# A nanobody against a PDZ domain from Guillardia theta

Let us begin with the surface that the binder covered. On our target, a PDZ domain-containing protein from Guillardia theta, it consisted mostly of short strands and their adjoining loops, with hydrophobic side chains lying beside charged ones. The binder was a nanobody, a single antibody domain with three variable loops, CDR1 to CDR3.

The target sequence: MNASLASTKQPAGQGKRGGVGIVCCHEDLSGALRVIACVKGSPAERSKKIFPGMALVKIDEEPVEGKSMERIGILMGGTIGSSVRLTLLQPDKHPVSVTLQRAPC

The starting nanobody: QVQLQESGGGLVQAGSSLRLACAATGSIPNLMAIGWYRQAPGKQRGMVAIILGGGSTYYADSVKGRFTISRDNAKNTVYLQMNSLKPEDTATYYCHALKYDVDGGKPTASHYWGQGTQVTVSS

Modelled complex:
Amino acid sequence: MNASLASTKQPAGQGKRGGVGIVCCHEDLSGALRVIACVKGSPAERSKKIFPGMALVKIDEEPVEGKSMERIGILMGGTIGSSVRLTLLQPDKHPVSVTLQRAPC
Amino acid sequence: QVQLQESGGGLVQAGSSLRLACAATGSIPNLMAIGWYRQAPGKQRGMVAIILGGGSTYYADSVKGRFTISRDNAKNTVYLQMNSLKPEDTATYYCHALKYDVDGGKPTASHYWGQGTQVTVSS
């Protein structure tokens, strides 16, 4: 898959599964995991720190390079209320670290 | 369910234009995103152009200024206008839709792909 929301469905077990609301995809040629939008009302949008054109490079401890969109979705998702730390590059390659709390999104 | 059917591919000379069409079942504005991806032999499938449900568009750097994505809600169709084509644009082009539903507070993402249409650009 080439676009992903950072959530997974979890019907059983502890706590409900959520995400952070980033729409991203692998860009043509470069393969960069490019942020193209944040879901309205999502943790990503509310943070005011994640914008179209940024490249996502790490989710918690995991580099995203070489990972499928399915794997990216798994890493982004987790228990609602839990945190995920994202490392992104601005268009000028300057790194930014953003920590978001997962929500139903 | 969303079903997607691409058309409009073909063989053209460099510098020419082509218009791809993606006919969809179901209402396009209800989709979170719909757009075009391409894959050349030996390369990863990558996003070329996307329209979001609110109408905003995004383009890969490789095609900005040359390609334009648009939609016609009356025909339930998304188009990719490809101008100034280069041999590097040679690929299978796929239509993709992302539907995002919140069912009882549980978000569900559904991905739909067309069968693909070949675009070949000769020098």

All structures, and all verdicts on whether a mutation strengthened, weakened or preserved binding, came from computation rather than measurement. Numbering ran sequentially along each chain, without an antibody scheme.

At the outset, the nanobody's framework made much of the contact. Its M47 formed backbone hydrogen bonds with target H26 and D28, while its R38 and S62 also engaged D28. In CDR2, I50 and Y58 rested against target I36, and in CDR3, Y100 and P107 met target C105. This design was our first lead.

## I50R

The first variant, I50R, was a far poorer predicted binder than the starting design. In CDR2, I50 had lain against target I36, one branched hydrocarbon against another. With arginine, the complex could not be modelled reliably, so there were no new contacts to inspect. A long, charged side chain was probably a poor partner for that hydrophobic spot.

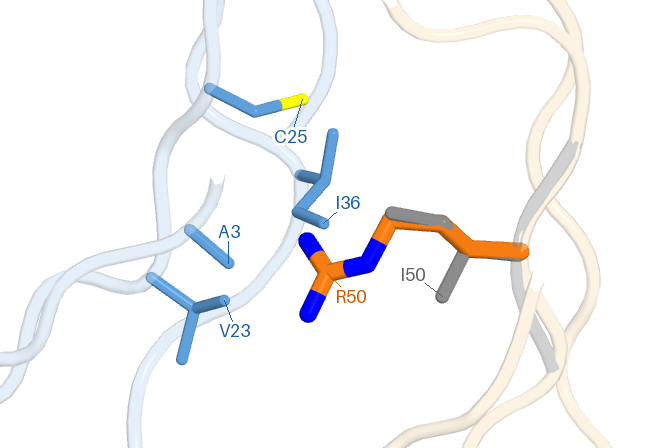
I50R laid onto the earlier pose, with the old side chain in gray, the new one in orange, and target A3, V23, C25 and I36 in blue. Dashes in these pictures mark polar contacts in a single prediction; the description keeps to bonds found in a majority of the models.

## Y58V

Y58V left predicted affinity about the same. This CDR2 tyrosine had hydrogen-bonded to target E27 and leaned on R34 and I36. Valine gave up the hydrogen bond and touched target R34 and P52. Elsewhere, binder D61 gained salt bridges to target R34 and K93, which may have offset the loss. The starting design remained the current lead.

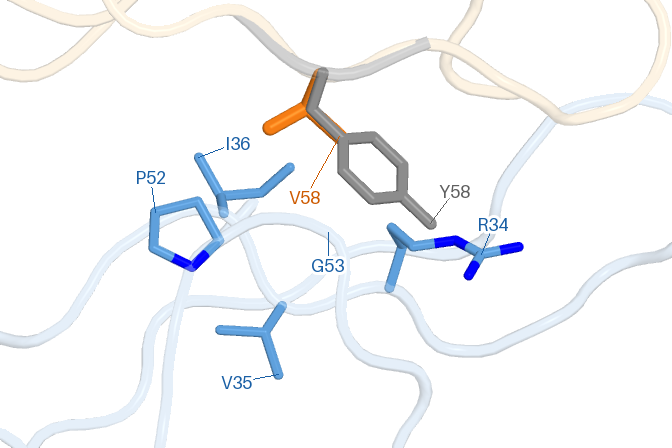
Y58V, with the old binder laid onto the new pose, near target R34, I36 and P52.

## H96M

H96M was predicted to be harmless, though it brought no gain. At the base of CDR3, the histidine had only grazed target A3, and methionine found no lasting partner. With so little contact there, little seemed to be at stake, and the mutation was not kept.

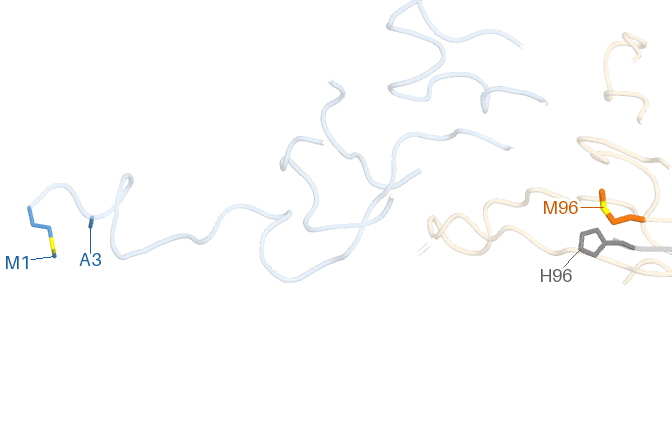
H96M beside target M1 and A3.

## P107V/T108E/H111I

With P107V/T108E/H111I, the modelled interaction became much weaker. Of these CDR3 residues, P107 had rested on target C105, T108 had brushed target K9, and H111 had made no stable contact. The variant had no trustworthy placement on the target, and this comparison alone could not apportion the blame among its three mutations.

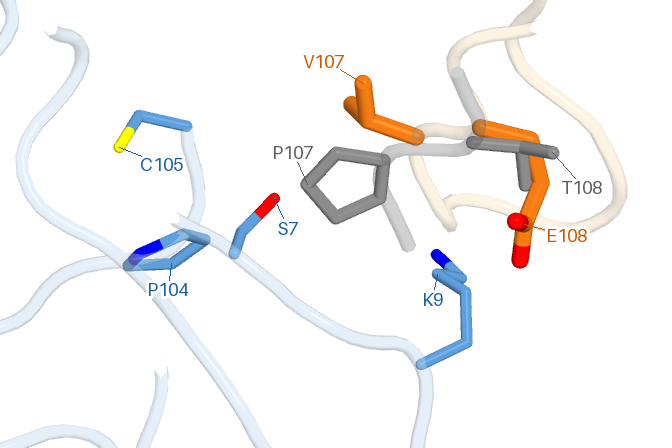
P107V and T108E laid onto the earlier pose, near target S7, K9, P104 and C105.

## Y58A

Predicted affinity was far lower for Y58A. Alanine left only a methyl group where tyrosine had reached target E27, R34 and I36, and no dependable pose emerged. Recall that valine had been tolerated with neither a ring nor a hydroxyl. The likelier problem was therefore too little hydrophobic bulk.

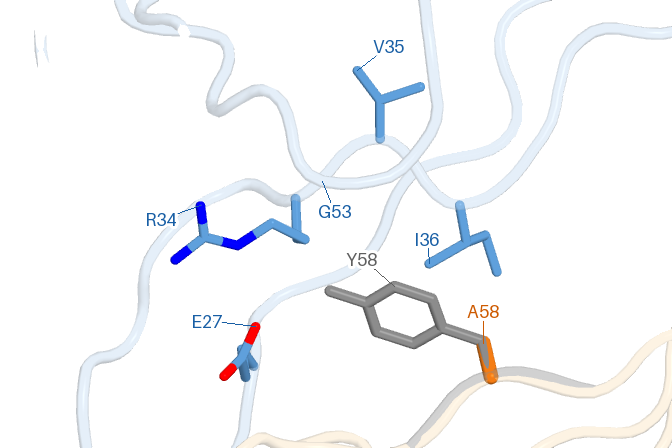
Y58A superimposed on the earlier pose, with target E27, R34 and I36.

## K106Y/P107Y/H111W

K106Y/P107Y/H111W was predicted to be very harmful. It put three large aromatic residues into CDR3, at positions where only P107 had held a steady contact, with target C105. Aromatic rings can bury plenty of surface if they have somewhere to fit, but here no convincing complex formed in the model, and no single mutation could be held responsible.

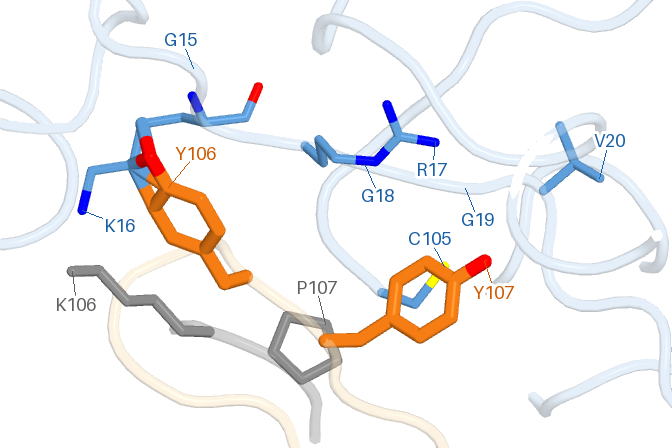
P107Y and K106Y with target G15 through V20 and C105.

## Y58N

Y58N made predicted binding much weaker. The model gave no secure pose to show what replaced the tyrosine's contacts with target E27, R34 and I36. Still, consider the comparison: asparagine is close to valine in size, but polar. Together with alanine, it suggested that binder position 58 needed a sizeable nonpolar surface.

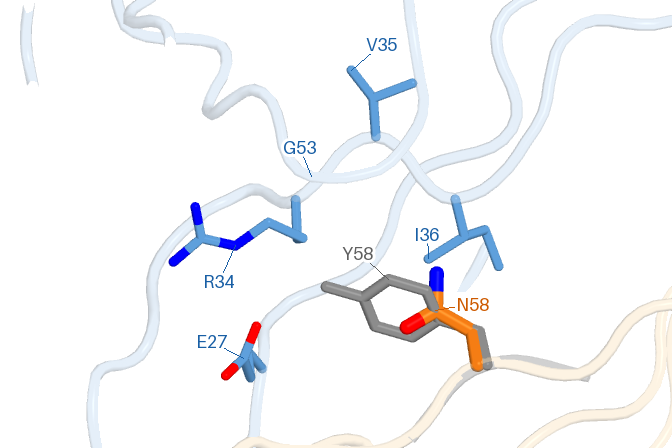
Y58N placed on the earlier pose, among target E27, R34, I36 and G53.

## I50E

I50E gave a much poorer predicted binder. A carboxylate replaced the hydrocarbon that had touched target I36, and the nanobody could no longer be placed with confidence. Both signs of charge had now failed here, which pointed to the cost of burying any charge against this patch.

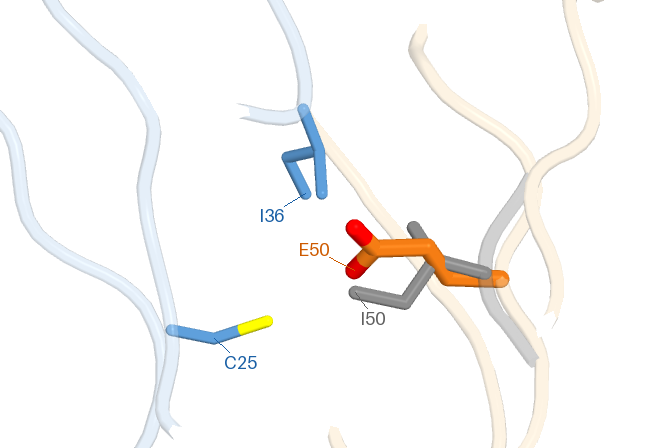
I50E laid onto the earlier pose, next to target C25 and I36.

## P107V

On its own, P107V sharply lowered predicted affinity. The proline had contacted target C105, whereas the valine variant had no reliable pose. So this mutation was sufficient for a loss like that of P107V/T108E/H111I, although that did not clear the other two. Because valine is also small and nonpolar, the missing feature may have been proline's restraint on the loop backbone.

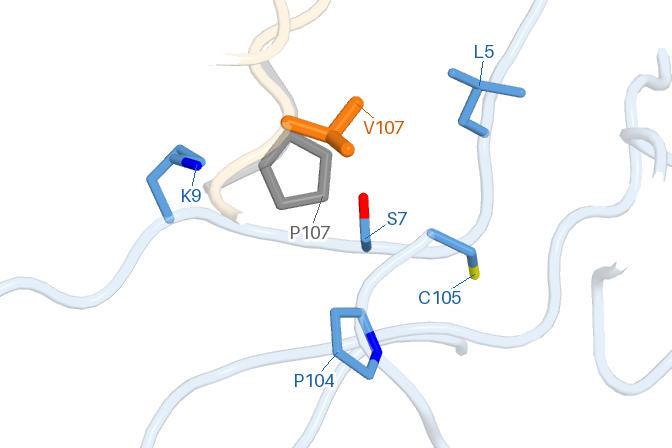
P107V overlaid on the earlier pose, near target L5, P104 and C105.

## K106A

K106A was predicted to be helpful, and the variant became the current lead. Neither lysine nor alanine at this CDR3 position touched the target consistently, so local contacts did not explain the gain. Elsewhere, binder Y58 acquired a hydrogen bond to target R34, hinting at an indirect effect. The alanine was carried forward.

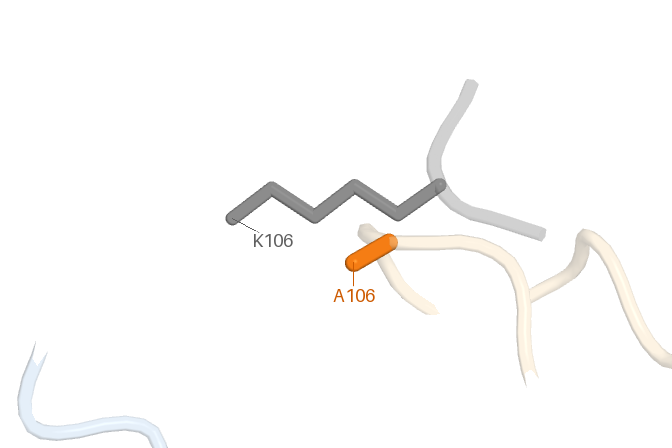
K106A, with the old binder laid onto the new pose and no target residue close enough to draw.

## P107L

Adding P107L weakened the modelled interaction. In the current lead, P107 had no persistent target contact. Leucine reached target V39 and C105, the pose shifted, and binder H96 and H111 met target L5. Notice that added contacts did not make a better design. As with valine, losing proline's hold on the loop shape was a plausible cost.

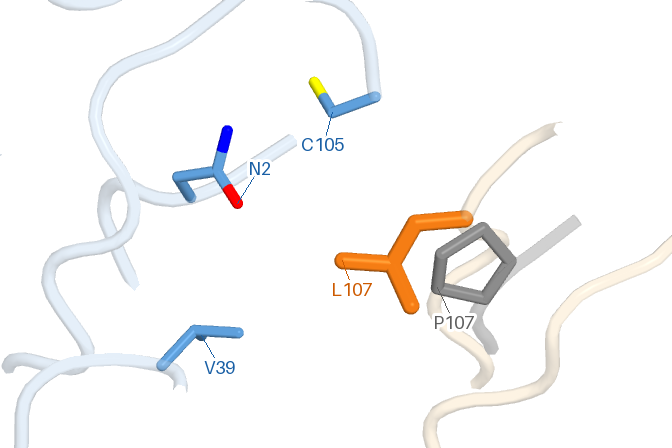
P107L with target N2, V39 and C105.

## A33F

A33F had lower predicted affinity than the current lead. The small CDR1 alanine had made no regular contact, while phenylalanine reached target A3 and V23. Meanwhile, binder L98 lost its contact with V23, and binder Q44 lost target H26. The ring seemed to compete for surface that was already in use.

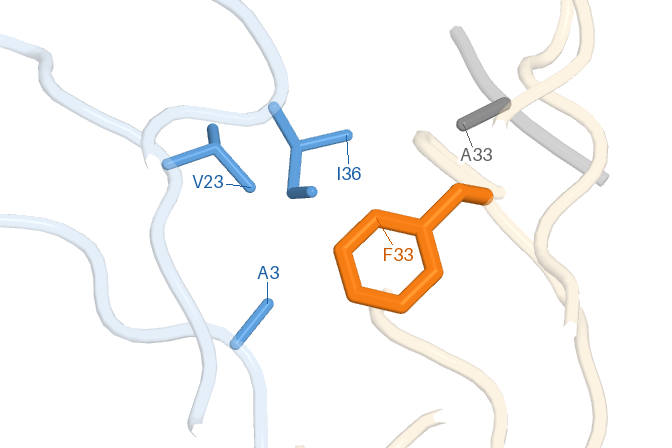
A33F beside target A3, V23 and I36.

## Y100F

Predicted binding was essentially unchanged by Y100F. In the current lead, this CDR3 tyrosine lay against target V39, and phenylalanine touched both C38 and V39. The pose moved, with binder Y58 trading target R34 for P52. The hydroxyl at position 100 thus appeared dispensable, but the current lead stayed as it was.

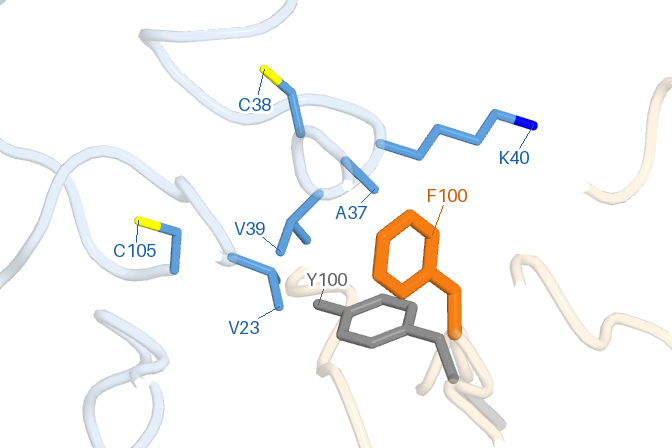
Y100F among target C38, V39, K40 and C105.

## Y100T

Y100T produced a better predicted binder and joined K106A in the current lead. Threonine kept the tyrosine's contact with target V39, while the pose shifted and binder P107 settled against target V39 and G41. Since phenylalanine had brought no gain, one reasonable reading was that removing the bulky ring let CDR3 sit more snugly.

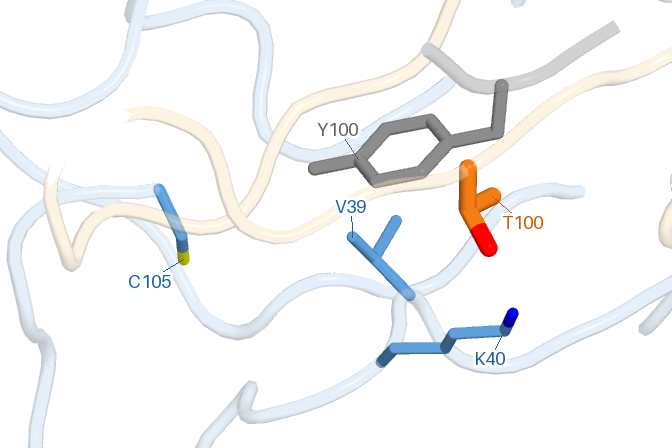
Y100T near target V39, K40 and C105.

## M32K/L52Q/Y58W

With M32K/L52Q/Y58W, the modelled interaction grew stronger, and all three mutations passed into the current lead. In CDR1, M32 had touched target A37 and K40. Lysine retained A37 and formed a salt bridge with E45 on a target helix, a natural fit for a hydrocarbon stem with a charged tip.

In CDR2, Q52 preserved leucine's contact with target P52 and added a hydrogen bond to the backbone of target I36. Y58 by then lay against target G53, and the broader tryptophan covered both G53 and R34. Binder T100 also gained a hydrogen bond to the backbone of target K40, and binder P107 reached target S42. Each mutation made chemical sense, but none was tested alone, so the credit belonged to the set.

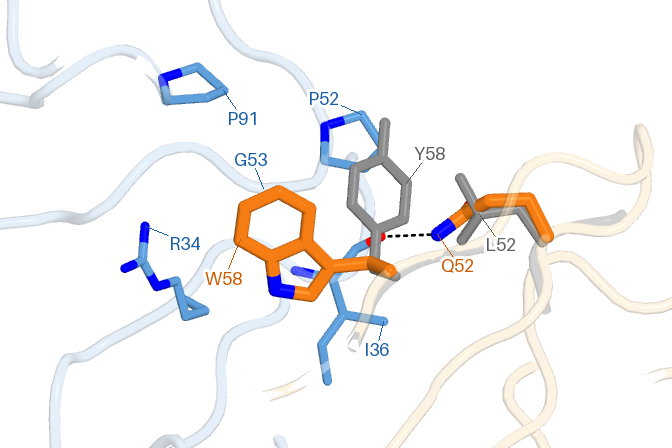
Y58W and L52Q with target R34, I36, P52 and G53.

## V102I

V102I was neutral for predicted affinity. Both valine and isoleucine at this CDR3 position rested against target K40. The extra carbon found no new partner, and the current lead kept its valine.

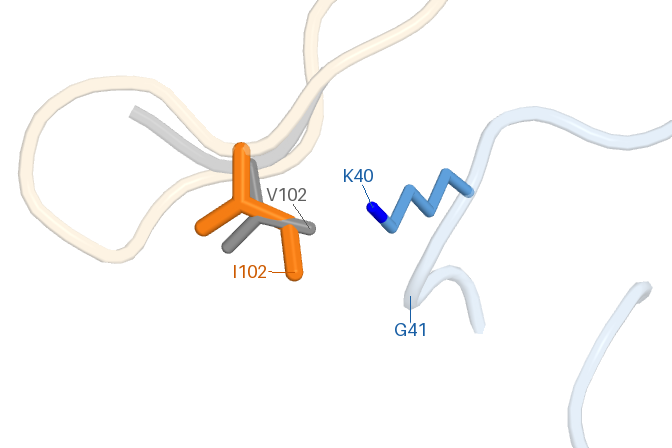
V102I beside target K40 and G41.

## M32K/L52Q/Y58W/Y100T/K106A

The best design overall carried these five mutations. It was a far better predicted binder than the starting nanobody, and its interface was modelled with confidence.

Its sequence: QVQLQESGGGLVQAGSSLRLACAATGSIPNLKAIGWYRQAPGKQRGMVAIIQGGGSTWYADSVKGRFTISRDNAKNTVYLQMNSLKPEDTATYYCHALKTDVDGGAPTASHYWGQGTQVTVSS

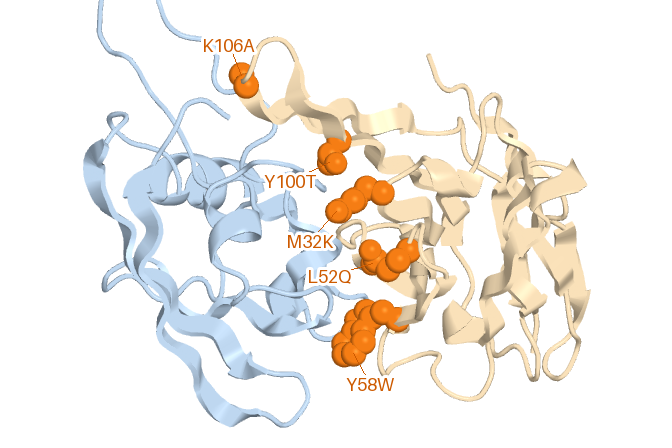
The whole final complex, with the target in pale blue, the binder in pale orange, and side chains that differ from the start as orange spheres.

So what did this target want from a binder? The predictions favored a design whose framework gripped the target from C25 to L29, with binder M47 pairing backbone to backbone and binder R38 and S62 holding target D28. Those positions were never mutated, so the case for them rested on contacts alone.

In CDR2, the predictions favored hydrophobic I50 against target I36 and nonpolar bulk at position 58, where valine was tolerated and tryptophan belonged to the best design. That tryptophan came as a package with the hydrogen-bonding Q52 and, in CDR1, a positive K32 facing target E45. In CDR3, they favored a compact threonine at 100 beside target V39, alanine over lysine at 106, and proline at 107.

The things to avoid, according to the same predictions, were a charge at binder position 50, a tiny or small polar side chain at 58, a bulky ring at 33, and replacing P107, even with a residue that touched more of the target.